# Fitting a nanobody to a bacterial Se/S carrier-like protein

How do you grip a surface where oily side chains, charges and exposed backbone lie side by side? A binder has to cover the greasy parts without leaving a polar group buried and unpaired. That is the problem posed by our target, a putative Se/S carrier protein-like domain-containing protein from bacteria.

The target sequence: MKKEGCYVLILPSIHHILKVEKGAKSRSISVELIPTPRQISSDCGMAVELYPEVLERLLAMVTEINVPDWELYRREGGDYQLVREPGATGSQA

The starting nanobody: QVQLQESGGGLVQAGGSLRLSCAASGSSFRLDVMGWYRQAPGKQRELVAVIADEEAGYADSVKGRFTISRDNAKNTVYLQMDSLRPEDTAVYYCNAQSQQNPDKKYWGQGTQVTVSS

Co-folded model of the target and the binder:
Amino acid sequence: MKKEGCYVLILPSIHHILKVEKGAKSRSISVELIPTPRQISSDCGMAVELYPEVLERLLAMVTEINVPDWELYRREGGDYQLVREPGATGSQA
Amino acid sequence: QVQLQESGGGLVQAGGSLRLSCAASGSSFRLDVMGWYRQAPGKQRELVAVIADEEAGYADSVKGRFTISRDNAKNTVYLQMDSLRPEDTAVYYCNAQSQQNPDKKYWGQGTQVTVSS
């Protein structure tokens, strides 16, 4: 499948990946678990892939469940660009 | 190519244990993420456990009862299932993914686990 324009959410652990996947499923937000793309990191890991139409709902959920240190990439031309990360999210515990 | 062969399923009484194995063959590249999914009749396939490198994650419904492990030398992933319940009854599928081929998911044919009360 062509994934141009999709987003990839990078999380600090598999625990956080599964927390996000569970939260998305319970809210009927369609996401897919993928290996972290090599262009983002050569280390072994998982990431969450999503289409643009669910992006804002997913990020709102990520903030709601207090998942820290995420990075959001957008797939463009076979490469990935960092387009968002938590700034003033209010997660300063 | 890549072939995943599950084994270890069967019929077991509630409270019992089973160990599933999934051997991978035919891959010229590293299978970076391996895991187990399950599907009961009439339900959607759901994630059970996944392992990437040495880090494992579990669905809430199986935490504390199931353990995923991996033997990289044998290219095999295991699922130890303890304290089995009738609701664990499903076909269990091995899954693998690679950074080398990130759009491709590899699946086994499945092994039936039936837990009787």

Every structure and every effect on binding here is a computational prediction, with nothing measured. Residues are numbered sequentially along each chain, without an antibody numbering scheme. Edits are always to the binder, and each variant is compared with the parent, the best design so far.

## 1. Q100Y

Gln100, in the binder's CDR3 loop, only grazes the target's Arg38. Does Q100Y bind better or worse?

Far worse, by prediction. The variant has no reliable pose, so no contacts explain the loss. The stiff ring may be hard for this loop to accommodate.

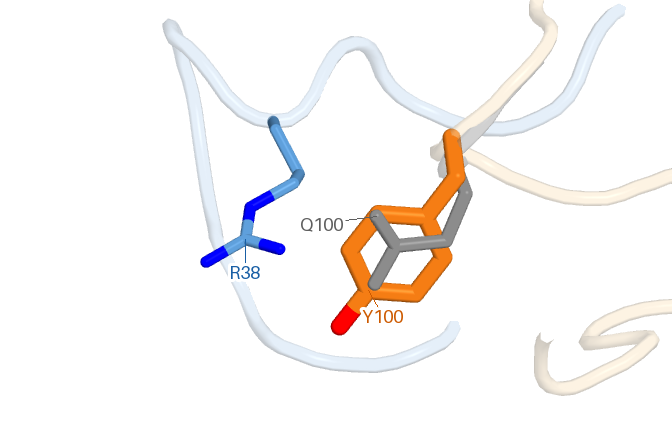
Q100Y laid onto the parent's pose near Arg38, with the old side chain gray, the new one orange and target residues blue. Only one of the repeated predictions is pictured each time, with dashes for its possible hydrogen bonds; only those that persist from model to model count as bonds in the text.

## 2. E55N and Q100E

The binder's Glu55, in CDR2, rests against target Ser13 and Ile14 and hydrogen-bonds to the Ile14 backbone, while Gln100 brushes Arg38. What happens with E55N and Q100E together?

Engagement is probably weaker. Glu100 forms a salt bridge with Arg38, but Asn55 keeps only the Ile14 packing. An exposed ion pair may not repay a lost backbone hydrogen bond, though the edits cannot be judged separately.

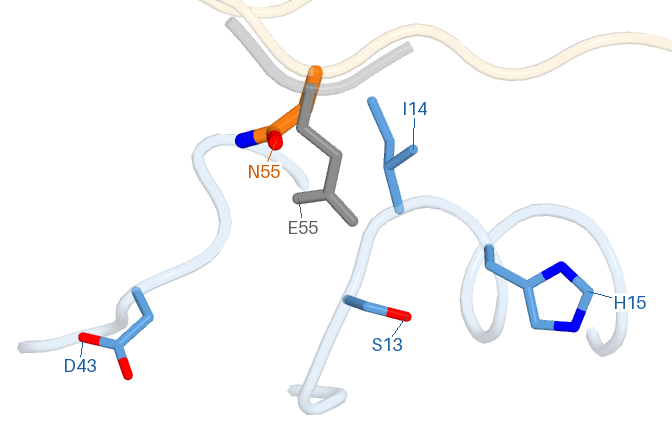
E55N beside target Ser13, Ile14, His15 and Asp43.

## 3. E55G and Q99Y

This variant removes the Glu55 side chain and replaces CDR3's Gln99, which lies against target Arg38 and hydrogen-bonds to the backbone of Thr36, Ser41 and Asp43. Does it deserve priority?

No, predicted binding falls sharply, and no convincing pose emerges. Both edits replace backbone-binding side chains, so either could be responsible.

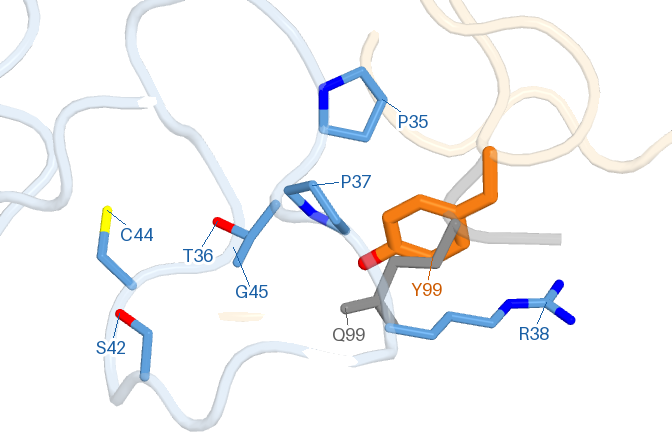
Q99Y beside target Pro35 to Arg38, Ser42, Cys44 and Gly45.

## 4. D32Y and E55D

Asp32, in CDR1, skims target Cys44, and Glu55 holds the Ile14 backbone. What is the effect of pairing D32Y with E55D?

It is computed to be very unfavourable, with no dependable pose. Aspartate keeps the charge but may fall short of Ile14, or the tyrosine may be the trouble.

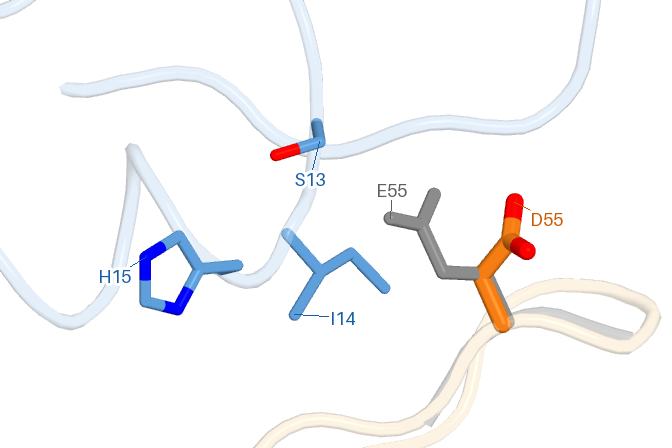
E55D laid onto the parent's pose near target Ser13, Ile14 and His15.

## 5. Q97M and D103G

In CDR3, Gln97 sits on target Pro35 and Asp103 barely reaches Met1. Is the target held less tightly after Q97M and D103G?

No, it is predicted to be held much more tightly, and this variant becomes the parent. Met97 spreads across Leu33, Ile34 and Pro35, while Gly103 makes no lasting contact. A flexible, nonpolar side chain plausibly suits that oily strand better than an amide does. Glycine may also relax the loop, so the credit belongs to the pair.

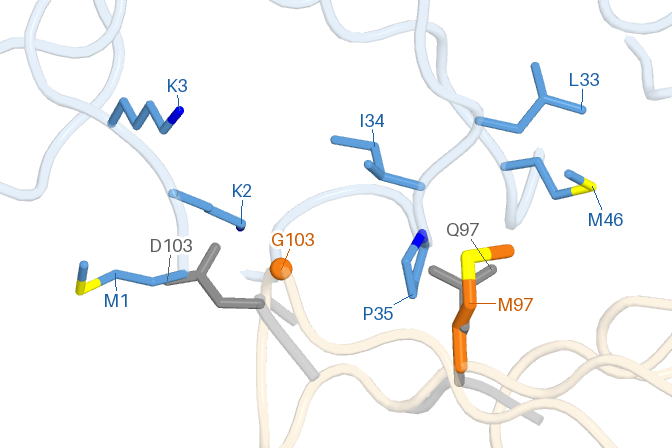
Q97M and D103G with target Met1 to Lys3, Leu33 to Pro35 and Met46.

## 6. P102I

Pro102, also in CDR3, has no persistent contact with the target. Is P102I a better binder to order?

Yes, modelled binding improves, and the edit is carried forward. Ile102 packs against target Lys2, Ile34 and Pro37. It probably extends the hydrophobic contact beside Met97.

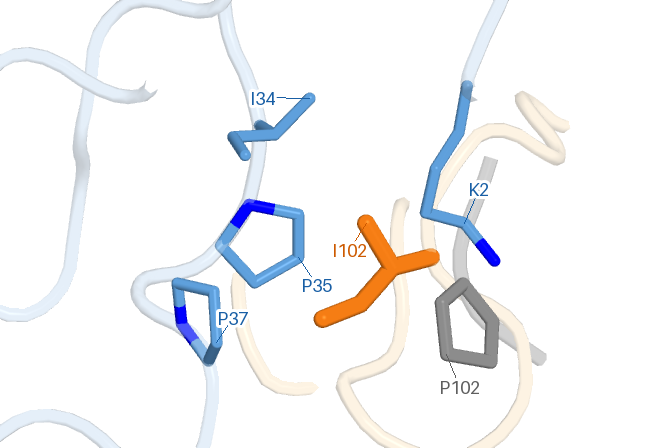
P102I among target Lys2, Ile34, Pro35 and Pro37.

## 7. G57M

CDR2's Gly57 lies just within reach of Ile14 and Leu18 on the target's helix. What does G57M do to engagement?

It probably weakens it greatly, and no trustworthy pose is found. Methionine suits such neighbours chemically, but there may be no room for it.

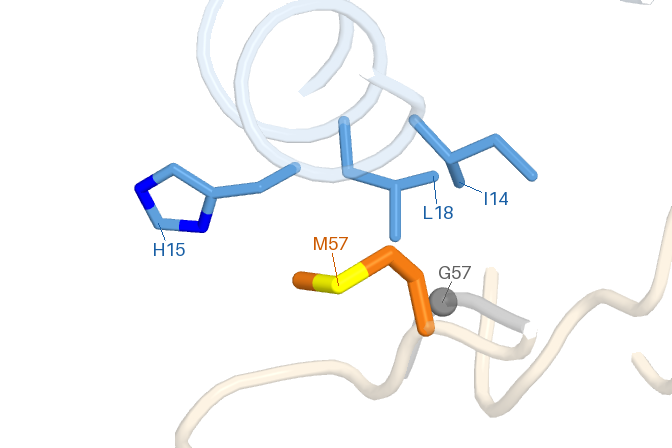
G57M near target Ile14, His15 and Leu18.

## 8. G57S

The same glycine, lightly touching Ile14 and Leu18, now becomes serine. Should G57S be prioritized?

No, expected binding drops steeply. Ser57 packs on both residues and binder Ile102 picks up Pro35, but binder Ala52 loses Gly45. Since small and large replacements both suffer, the position seems to need glycine, for close approach or for its backbone freedom.

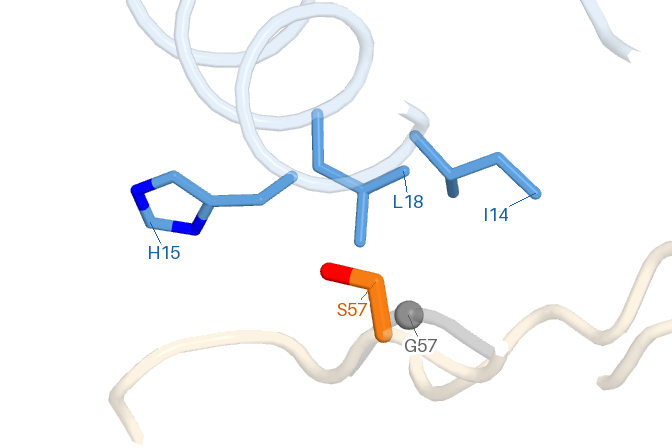
G57S near target Ile14, His15 and Leu18.

## 9. A52F and Q99H

CDR2's Ala52 packs on target Gly45. In the current parent, Gln99 hydrogen-bonds to the Thr36 backbone and to Arg38, which it also leans on. How do A52F and Q99H affect binding?

Very unfavourably, in the prediction. Phe52 reaches Ile14, Cys44, Gly45 and Met46. His99 packs on Pro35, Arg38 and Cys44 and keeps the Thr36 hydrogen bond, but loses the one to Arg38. Binder Glu55 also slips off Ser13. The added contacts may reflect crowding, though neither edit is isolated.

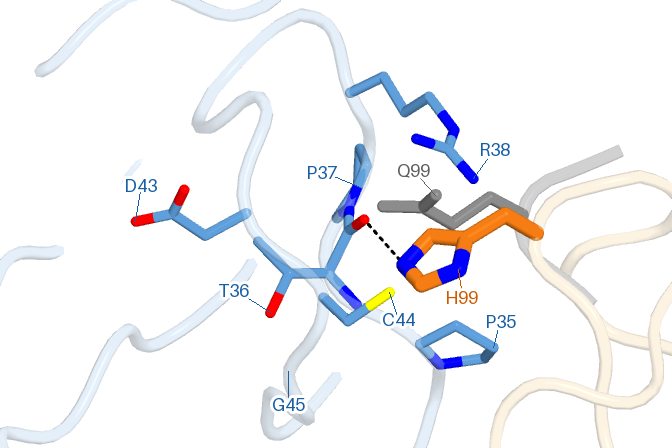
Q99H beside target Pro35 to Arg38 and Asp43 to Gly45.

## 10. S98Y

Ser98, in CDR3, makes only glancing contact with target Pro35. Does S98Y loosen the grip?

Yes, by a large predicted margin. Tyr98 still hardly meets Pro35, while binder Asp53 gains Cys44 and Glu55 loses Ser13. The ring adds no packing of its own and may disturb the loop.

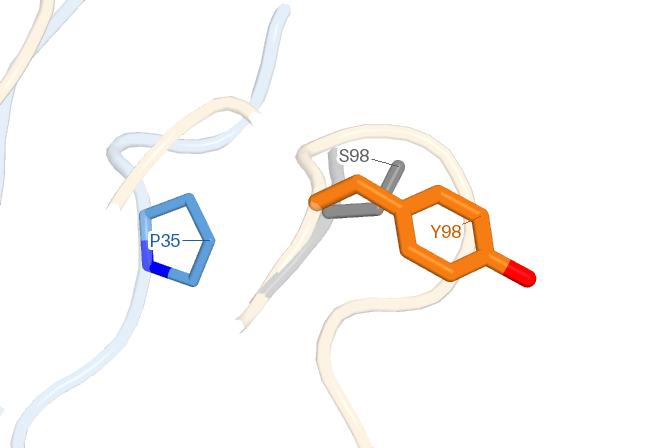
S98Y near target Pro35.

## 11. S98L

Here leucine replaces that same serine at the edge of Pro35. Does S98L bind better or worse?

Much worse, as modelled. Leu98 gets no better hold on Pro35, and binder Asp32 settles against Cys44. The contacts do not explain the drop. Both replacements suggest that serine's small size or hydroxyl helps shape CDR3.

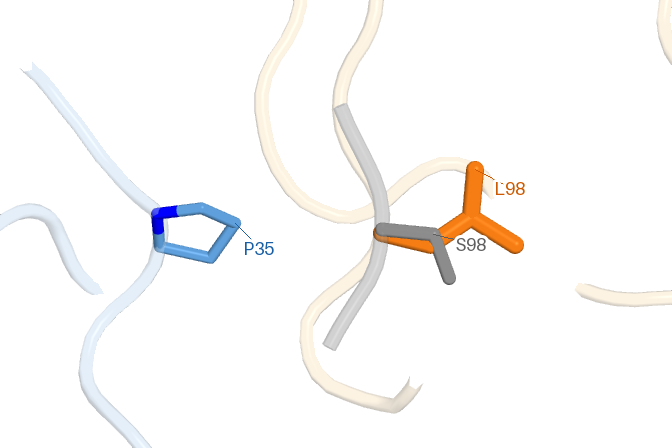
S98L near target Pro35.

## 12. A52S

This edit adds a hydroxyl to Ala52, which rests on target Gly45. What follows for engagement?

It is probably far weaker. Ser52 loses the Gly45 packing and only brushes Ile14 and Cys44, although binder Asp53 gains Cys44 and Gln99 bonds to the Asp43 backbone. A hydroxyl may be costly to bury in this largely nonpolar spot.

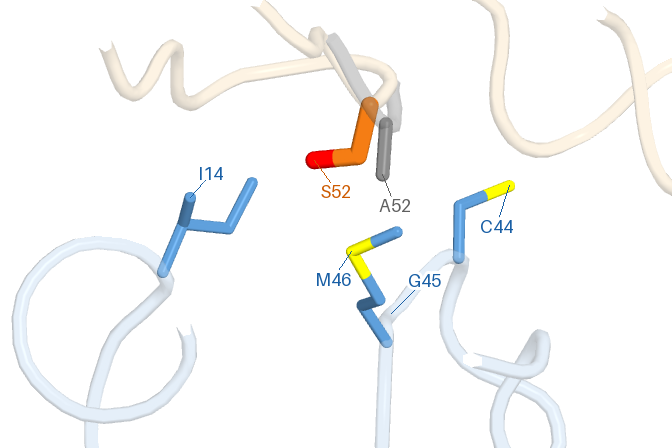
A52S among target Ile14, Cys44, Gly45 and Met46.

## 13. V33A

CDR1's Val33 packs against target Pro35 and Met46. Is V33A worth prioritizing?

No, computed binding falls a long way. Ala33 keeps Met46 but not Pro35, and binder Met97 loses Leu33. Valine's branches likely fill space and brace the neighbouring methionine.

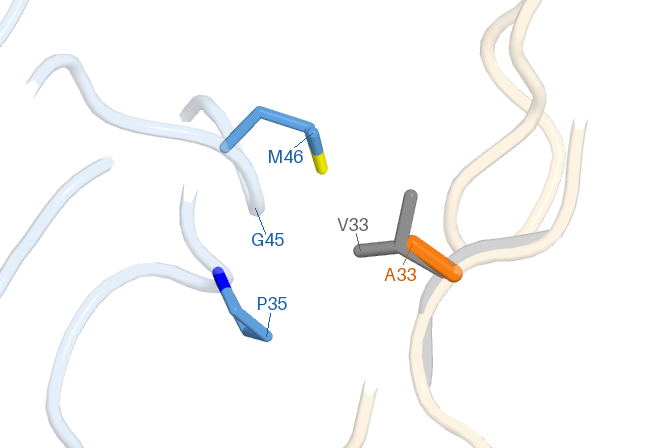
V33A near target Pro35, Gly45 and Met46.

## 14. G103F

The parent's Gly103 has no regular partner on the target. What is the effect of G103F?

It is predicted to be about neutral, so the parent stays. Phe103 packs on Lys2, Lys3 and Arg75, and binder Asp53 and Gln99 gain contacts. However, Val33 loses Pro35, Ala52 loses Gly45 and Ile102 loses Ile34. Gains at the rim seem to cancel losses in the centre.

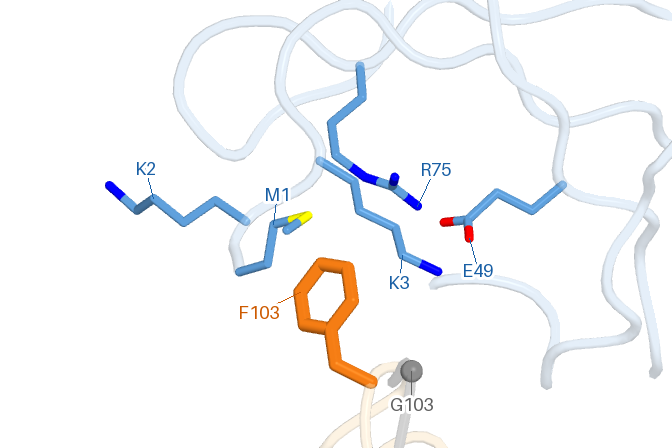
G103F with target Met1 to Lys3, Glu49 and Arg75.

## 15. A59S

Ala59, in CDR2, is only marginally in contact with target Leu18. Is the target bound less tightly after A59S?

No, predicted binding is about the same, and the parent is kept. Ser59 is just as peripheral, so its hydroxyl can probably stay in water.

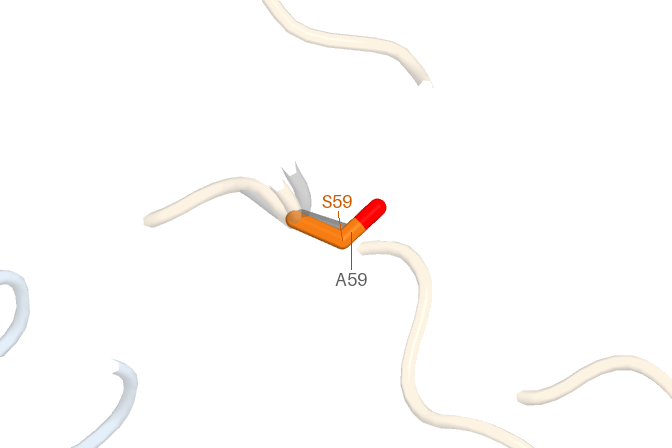
A59S, with no target residue close enough to be drawn.

## 16. A52I

Isoleucine now replaces Ala52, the binder residue lying on target Gly45. Is A52I a better or worse binder to order?

Far worse, according to the prediction. Ile52 contacts Ile14, Cys44, Gly45 and Met46, and binder Gln99 gains backbone hydrogen bonds. But Val33 comes away from Pro35 and Met46, and Glu55 from Ser13. The bulk appears to prop the interface open. With the serine and phenylalanine variants, this suggests a spot that fits little more than a methyl group.

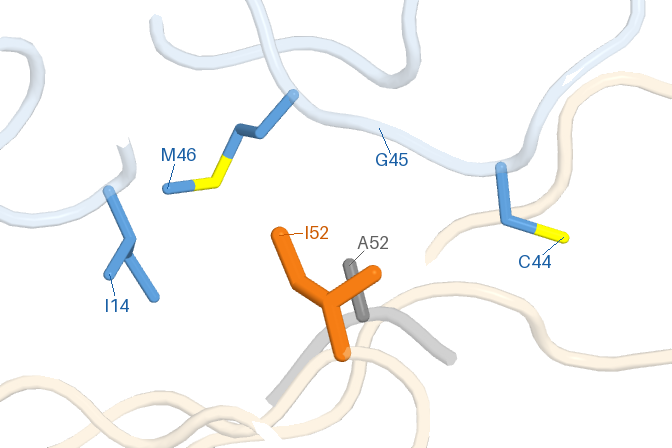
A52I among target Ile14, Cys44, Gly45 and Met46.

## What this target wants

The best design carries Q97M, D103G and P102I. Its interface is confidently modelled, and it is predicted to bind far better than the start.

Its sequence: QVQLQESGGGLVQAGGSLRLSCAASGSSFRLDVMGWYRQAPGKQRELVAVIADEEAGYADSVKGRFTISRDNAKNTVYLQMDSLRPEDTAVYYCNAMSQQNIGKKYWGQGTQVTVSS

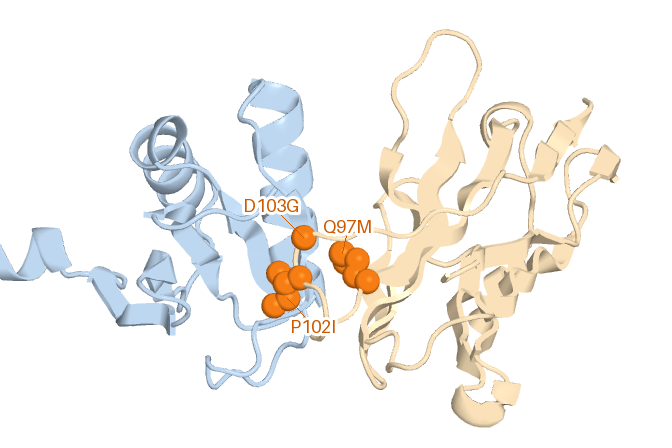
The final complex, with the target pale blue, the binder pale orange and the changed side chains as orange spheres.

The predictions favor nonpolar side chains over the target's stretch from Leu33 to Pro37, supplied by the binder's Val33, Met97 and Ile102. Facing the target's helix and Gly45, they favor the small Gly57 and Ala52. Binder Leu47 and Val50 also cover Leu18, though neither is varied here.

Around this core, the modelled interface uses long polar side chains. Binder Glu55 bonds to the Ile14 backbone, and Gln99 to the Thr36 backbone and Arg38. Both look worth keeping, although they are only ever changed alongside another edit. Binder Asp60 pairs with Lys22, and Lys105 bonds to the Leu33 backbone, both untested.

The predictions argue against any side chain at binder position 57, bulk or a hydroxyl at 52, trimming Val33, large residues at 98 and tyrosine at 100. Positions 59 and 103 are more forgiving. New contacts appear to help only when they leave the central packing in place.